Biochemist: The target is the arginine biosynthesis bifunctional protein ArgJ from Spirochaetota: MAKKIAGDGEGATHLIECNVCGAKNDEVARNLAKSVISSSLVKAAFFGKDANWGRILCAMGYSGELFTQSGTSVFFDSGAGEIEVFHKGVPLDFDEPKAKEILGETEVRIRIELEDGKGKGTAWGCDLTYDYVKINGDYRT

The starting nanobody, numbered sequentially along its chain, is: QVQLQESGGGLVQPGGSLRLSCAASGTISLYMFMGWYRQAPGKERELVASILFEDSIYYAESVEGRFTISRDNVKNTLYLQMNSLKPEDTAMYYCRDFADRSWGQGTQVTVSS

A model of the two together, with the target as the first chain:
């Protein structure tokens, strides 16, 4: 349901899914996922095919929800594969070209694993793309 | 773009202390997730400590109990207090803003007997 709606955004280059597991409870997991998907900085990173775990962690922090950084791991996956970029509080020196390939697909998943409990949640959205702004600007002038 | 400038490095005897500073400036950023890395000659850059917001802190095992990371949110300045320094702490120390993926130029710390 939400996946189809998010995919209809004008100028979007990505349908983005954020899965959170291991949160204290489902409400926390959903709020974390919603914060990540709603972040303008995260959306801008997707536009640039930048596997930016730093912006994801910041978005999680801005959610107002509590979580344990040292138990947090972050993955990206798509039809082009999967890559871990942040592992239990430590940034990984990941394969940047592979991450760019993964983020080059039209459907990309952010998977966030926590160690705070058994809570699960998912949110969907799309990036804000240069093409979207250009298309709207062209038609309005 | 975030601009980062480290300072406070120098030459110190084993057992000594230094306090590193990293002033952040430039394009709009919240500077909420930052860290210190170090790189010894011939080695890869390694994470030493990081701080997310006020109190979510990570330390590498090799420095835990000796180093303290902190941040002044008003001045957008990151600190690393280094106590009980050892020769193996000798390295170029770099500040990093994780959301902007920015690095500073580094400040040299040399611990020699």
């Amino acid at each position: 349901m939400a996946k189809k709606i998010a995919g209809d955004g004008e100028g979007a280059t990505h349908l983005i899914e954020c899965n959170v597991c291991g949160a204290k409870n489902d409400e926390v997991a959903r709020n974390l996922a919603k914060s990540v998907i709603s972040s303008s900085l995260v959306k801008a990173a997707f536009f640039g095919k930048d596997a930016n775990w730093g912006r994801i962690l910041c978005a999680m922090g801005y959610s107002g929800e509590l979580f344990t950084q040292s138990g947090t791991s972050v993955f990206f996956d798509s039809g082009a594969g999967e890559i871990e970029v942040f592992h239990k509080g430590v940034p990984l020196d990941f394969d940047e070209p592979k991450a760019k390939e993964i983020l080059g697909e039209t459907e990309v998943r952010i998977r966030i694993e926590l160690e705070d409990g058994k809570g699960k949640g998912t949110a969907w959205g799309c990036d804000l793309t240069y093409d979207y702004v250009k298309i709207n600007g062209d038609y309005r002038t | 773009q975030v601009q980062l400038q480290e300072s406070g490095g120098g030459l110190v005897q084993p057992g000594g202390s230094l306090r590193l500073s990293c002033a952040a400036s430039g394009t709009i950023s919240l500077y909420m997730f930052m860290g210190w890395y170090r790189q010894a000659p011939g080695k890869e850059r390694e994470l030493v400590a990081s701080i997310l917001f006020e109190d979510s802190i990570y330390y590498a095992e090799s420095v835990e109990g000796r180093f303290t990371i902190s941040r002044d949110n008003v001045k957008n300045t990151l600190y690393l207090q280094m106590n009980s320094l050892k020769p193996e702490d000798t390295a170029m120390y770099y500040c990093r803003d994780f959301a902007d993926r920015s690095w500073g130029q580094g400040t040299q710390v040399t611990v020699s007997s």

Structural biologist: Every structure and binding outcome here comes from computational prediction, not measurement.

Biochemist: The first candidate is S56Q, in the binder's CDR2. What does it do?

Structural biologist: The serine hydrogen-bonds to target Q69. With glutamine, predicted affinity is lower. It lies against Q69 and bonds to the backbone of target F67 and Q69, but a longer side chain may be awkward to accommodate here.

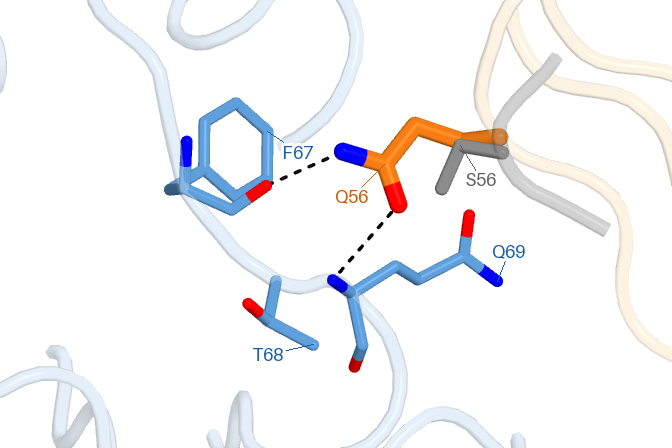
S56Q beside target F67, T68 and Q69, with the old side chain gray, the new one orange and target residues blue. Throughout, dashed lines are the polar contacts of just the one model drawn; the text counts only contacts that most of the models share.

Biochemist: What about S50R together with F53W, both in CDR2?

Structural biologist: Binder S50 grazes target Q69, while binder F53 rests on target G61 and Y62. The pair ranks far lower, and no reliable pose emerges. Both add bulk, so crowding is plausible, but neither can be singled out.

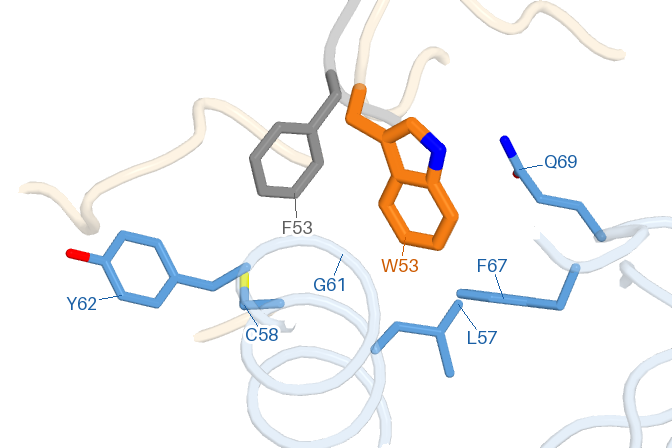
F53W with target L57, C58, G61, Y62, F67 and Q69.

Biochemist: And Y58S, further along CDR2?

Structural biologist: The tyrosine lies against target V90, and the modelled interaction gets weaker without it. Serine only brushes target G89, and is probably too short to cover the hydrophobic valine.

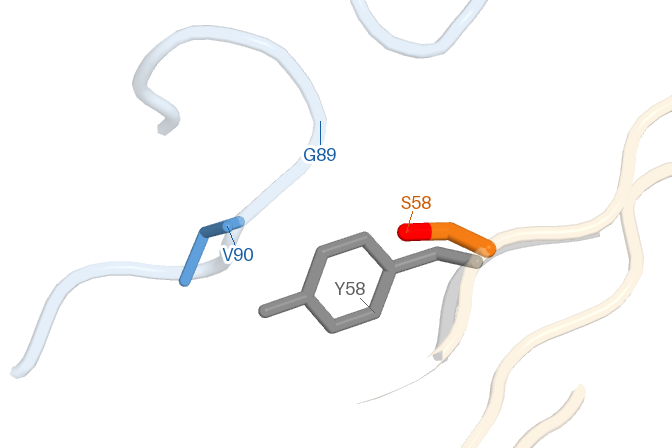
Y58S near target G89 and V90.

Biochemist: What happens with F53G?

Structural biologist: Removing the ring that meets target G61 and Y62 is computed to be unfavorable. Glycine makes no lasting contact, and binder F33 loses target G54. Binder M32 picks up G61, apparently a poor replacement for an aromatic surface.

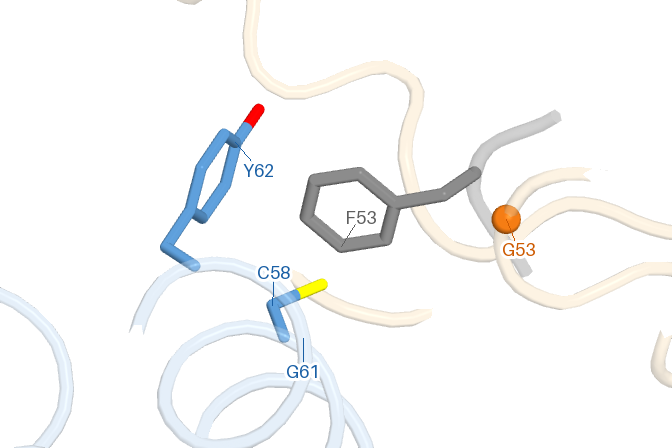
F53G with target C58, G61 and Y62.

Biochemist: How does S56G fare?

Structural biologist: It replaces the serine bonded to target Q69, and predicted affinity is higher, making this the incumbent. Glycine hardly touches Q69, and the pose shifts. Binder Y31 now meets target C58 and G61, hydrogen-bonding to the G61 backbone, while binder F33 leaves target W53, Q69 and F86. Having no side chain may let the loop settle differently, which glutamine would not allow.

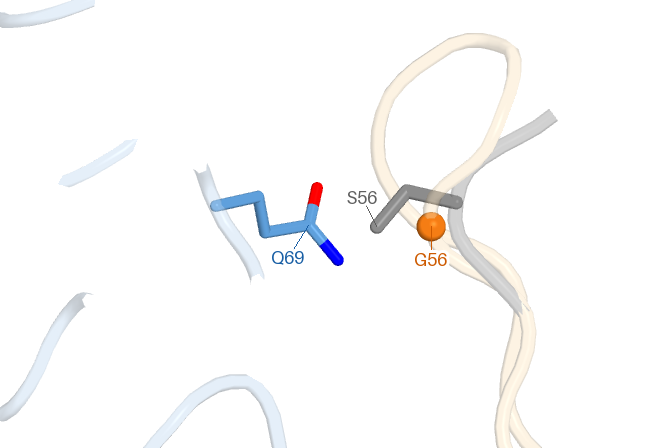
S56G near target Q69, with the old binder overlaid on the new pose.

Biochemist: On that background, what of Y31L in CDR1 with L52N in CDR2?

Structural biologist: Binder Y31 covers target C58, G61 and Y62 and makes that backbone bond; binder L52 touches target W53, Q69 and F86. Together the substitutions are computed to be strongly unfavorable, leaving no trustworthy pose. Leucine lacks the hydroxyl, and asparagine puts a polar group among aromatic rings. Either could be responsible.

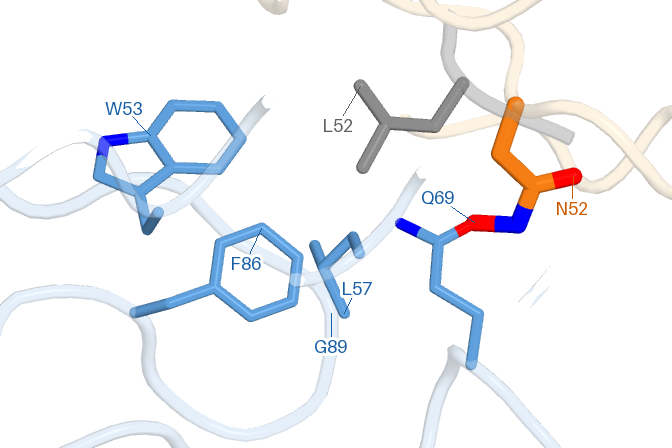
L52N with target W53, L57, Q69, F86 and G89.

Biochemist: What does F98Y do in CDR3?

Structural biologist: The phenylalanine sits against target W53 and P91. Predicted affinity is essentially unchanged, so the incumbent stays. Tyrosine keeps the same partners, suggesting that the ring does the work and the hydroxyl is tolerated.

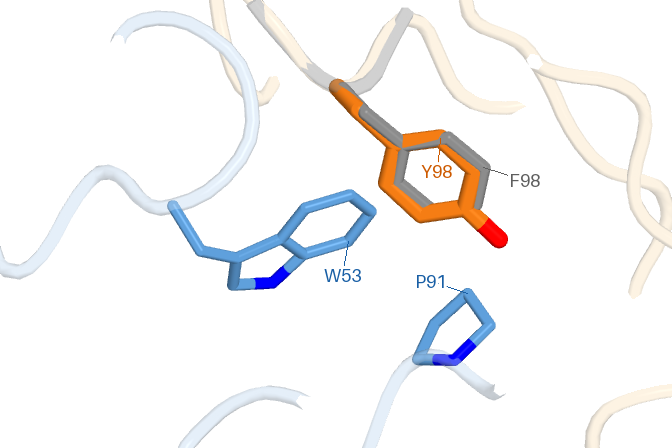
F98Y beside target W53 and P91.

Biochemist: And F53D?

Structural biologist: In the incumbent, binder F53 contacts target L57, G61, F67 and Q69, and its backbone hydrogen-bonds to Q69. With aspartate, the modelled interaction gets much weaker. It holds no stable contact, and binder F33, S50 and R101 lose contacts too, although F33 regains Q69. A short, charged group probably suits this largely nonpolar patch badly.

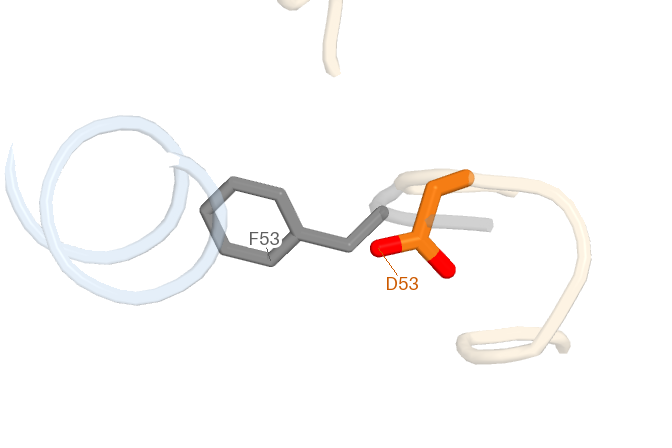
F53D, with the old binder overlaid on the new pose.

Biochemist: What about F33Y in CDR1?

Structural biologist: That ring lies on target G54, L57 and C58, along a helix. The candidate ranks far lower. Tyrosine keeps G54 and L57, reaches target F86 and hydrogen-bonds to Q69, but the pose moves. Despite some gains elsewhere, binder L30 loses target Y62, and binder Y31 loses C58 and its backbone bond. Accommodating the hydroxyl seems to displace the rest of CDR1.

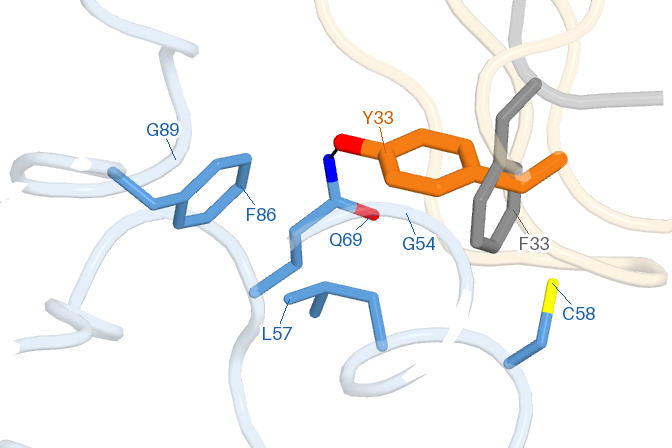
F33Y with target G54, L57, C58, Q69, F86 and G89.

Biochemist: How does S50I compare?

Structural biologist: The serine now sits against target P91. Predicted affinity is far lower with isoleucine, and the binder cannot be placed with confidence. There may be room only for a small residue, which would also fit the earlier pair containing arginine.

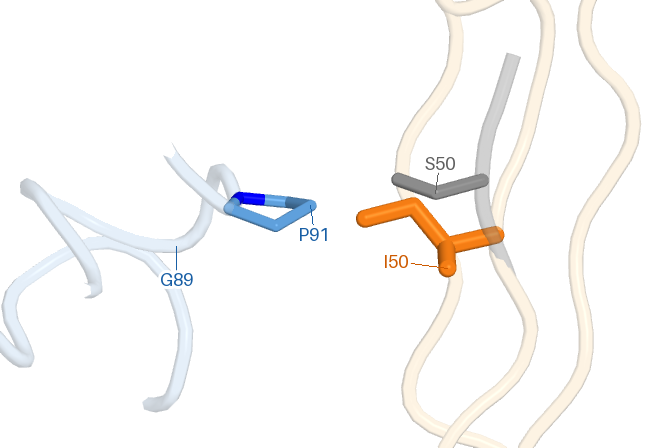
S50I near target G89 and P91.

Biochemist: And F53E?

Structural biologist: It takes away the ring contacting target L57, G61, F67 and Q69, and is computed to be highly unfavorable. Glutamate retains only the backbone bond to Q69. Binder L30 and E54 gain backbone bonds, but binder F33 loses target G54, and binder L52 trades target W53 for G89. As with glycine and aspartate, the missing hydrophobic surface is the likely cause.

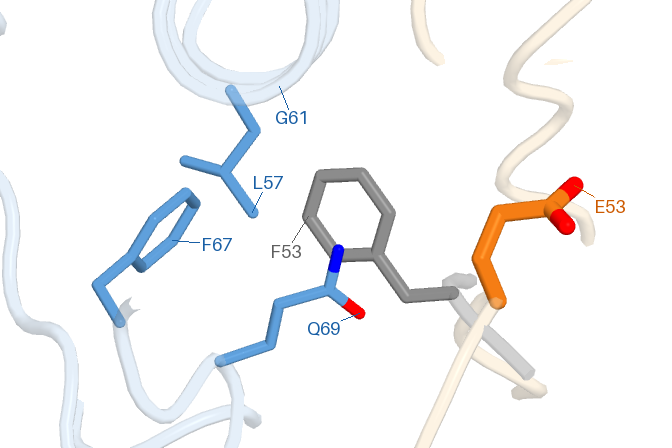
F53E with target L57, G61, F67 and Q69.

Biochemist: What about L30F in CDR1 combined with F98Y?

Structural biologist: Binder L30 touches target Y62, and binder F98 touches target W53 and P91. The modelled interaction gets stronger, and both substitutions enter the incumbent. Their partners stay the same. Since F98Y alone made little difference, L30F probably contributes the gain, perhaps through ring-to-ring contact with Y62, though the two could cooperate.

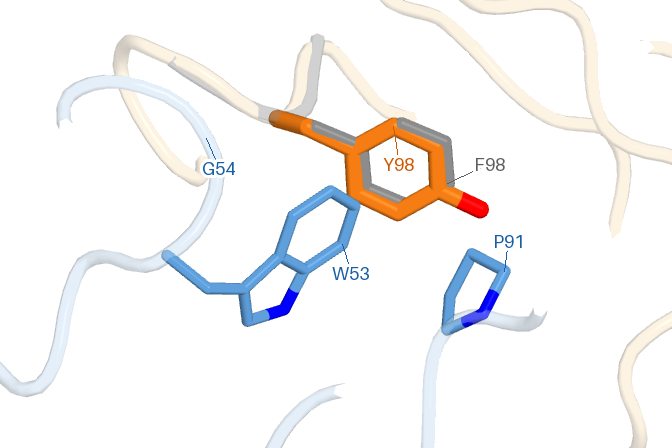
F98Y in the double substitution, with target W53, G54 and P91.

Biochemist: What does A99V do in CDR3?

Structural biologist: The alanine's backbone hydrogen-bonds to target N52 and R55. Valine ranks higher and is carried forward. It makes the same bonds, so the contacts do not explain the gain; its branched side chain might steady the loop.

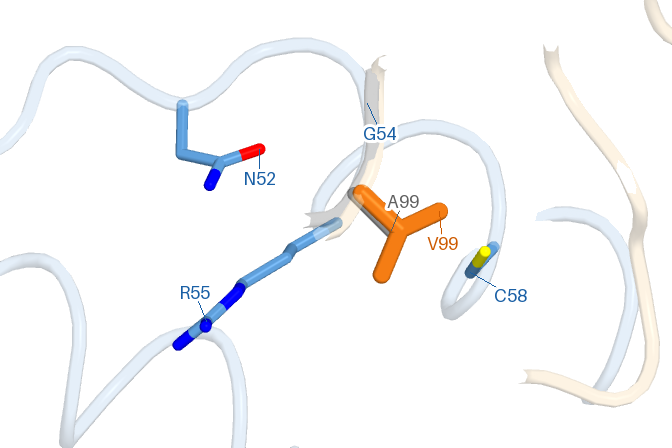
A99V with target N52, G54, R55 and C58.

Biochemist: And F33E?

Structural biologist: The phenylalanine still covers target G54, L57 and C58. Predicted affinity is lower with glutamate, which keeps only G54. Taken with the tyrosine result, this suggests that the helix surface prefers a wholly nonpolar ring.

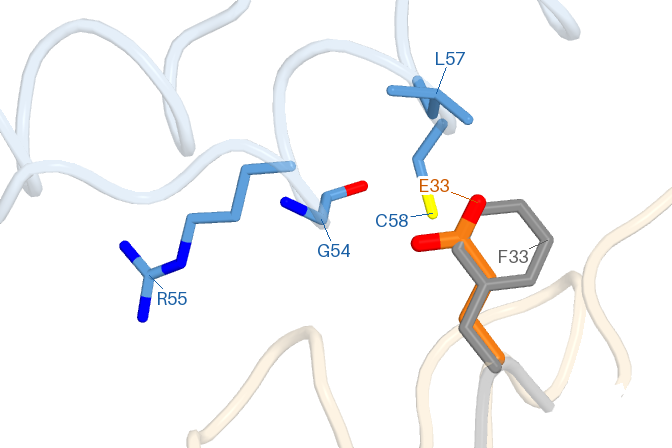
F33E with target G54, R55, L57 and C58.

Biochemist: What happens with R101L in CDR3?

Structural biologist: The arginine forms salt bridges with target D50 and E96 and rests on target N52. The candidate ranks lower. Leucine keeps N52 but cannot pair with acids, and a new salt bridge from binder D100 to target R55 apparently does not compensate.

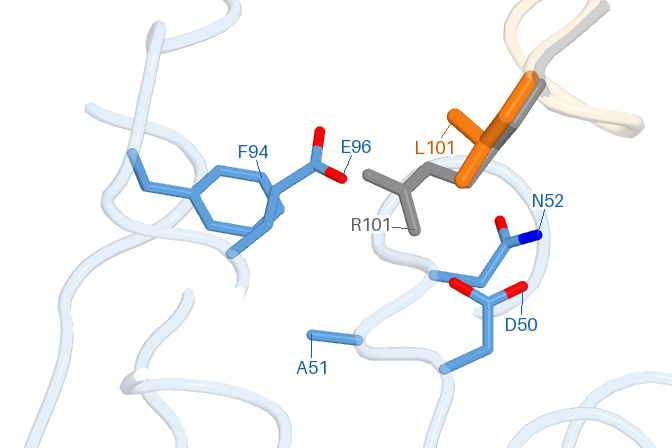
R101L with target D50, A51, N52, F94 and E96.

Biochemist: And Y58F?

Structural biologist: The tyrosine still leans on target V90. The modelled interaction is about as strong with phenylalanine, so the incumbent keeps tyrosine. The V90 contact survives, which, alongside the serine result, suggests that the ring matters more than the hydroxyl.

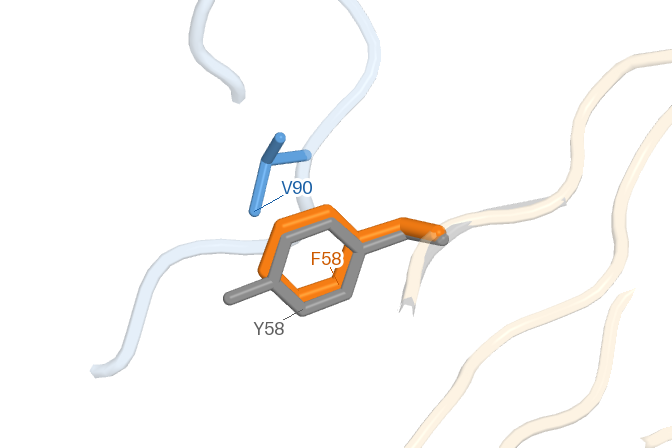
Y58F beside target V90.

Biochemist: Which design is best overall?

Structural biologist: The one carrying L30F, S56G, F98Y and A99V. It ranks far higher than the start, with a confidently predicted interface. Its sequence is: QVQLQESGGGLVQPGGSLRLSCAASGTISFYMFMGWYRQAPGKERELVASILFEDGIYYAESVEGRFTISRDNVKNTLYLQMNSLKPEDTAMYYCRDYVDRSWGQGTQVTVSS

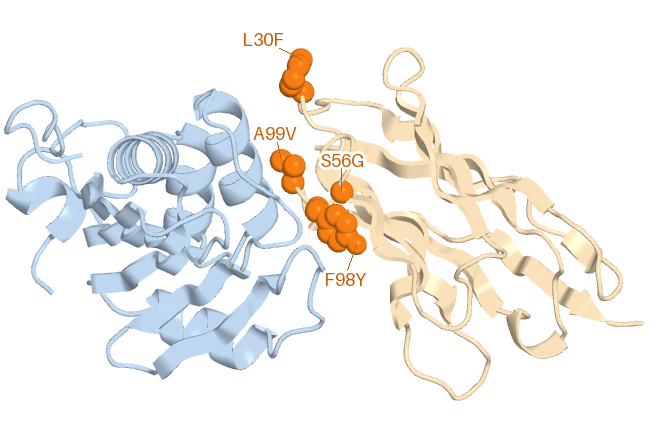
The whole final complex, with the target pale blue, the binder pale orange and side chains that differ from the start as orange spheres.

Biochemist: So what does this target want from a binder?

Structural biologist: The predictions favor aromatic cover over the target surface from W53 to Y62. Binder F33 lies on G54, L57 and C58, and binder F53 spans L57, G61, F67 and Q69. Binder F30 and Y31 meet Y62, although these and binder L52 were changed only in pairs, so their individual roles are less certain. Either phenylalanine or tyrosine serves at binder 58, against target V90, and at binder 98, against target W53 and P91.

They also favor small residues in CDR2, with serine at 50 and glycine at 56. In CDR3 they prefer valine at 99, its backbone bonded to target N52 and R55, and arginine at 101 for target D50 and E96.

They disfavor acids at binder 33 or 53, a hydroxyl on the ring at 33, extra bulk at 50 or 56, stripping the ring from 53 or 58, and losing the positive charge at 101. New hydrogen bonds appear in several lower-ranked candidates, so the predictions give no reason to pursue them at the expense of nonpolar fit.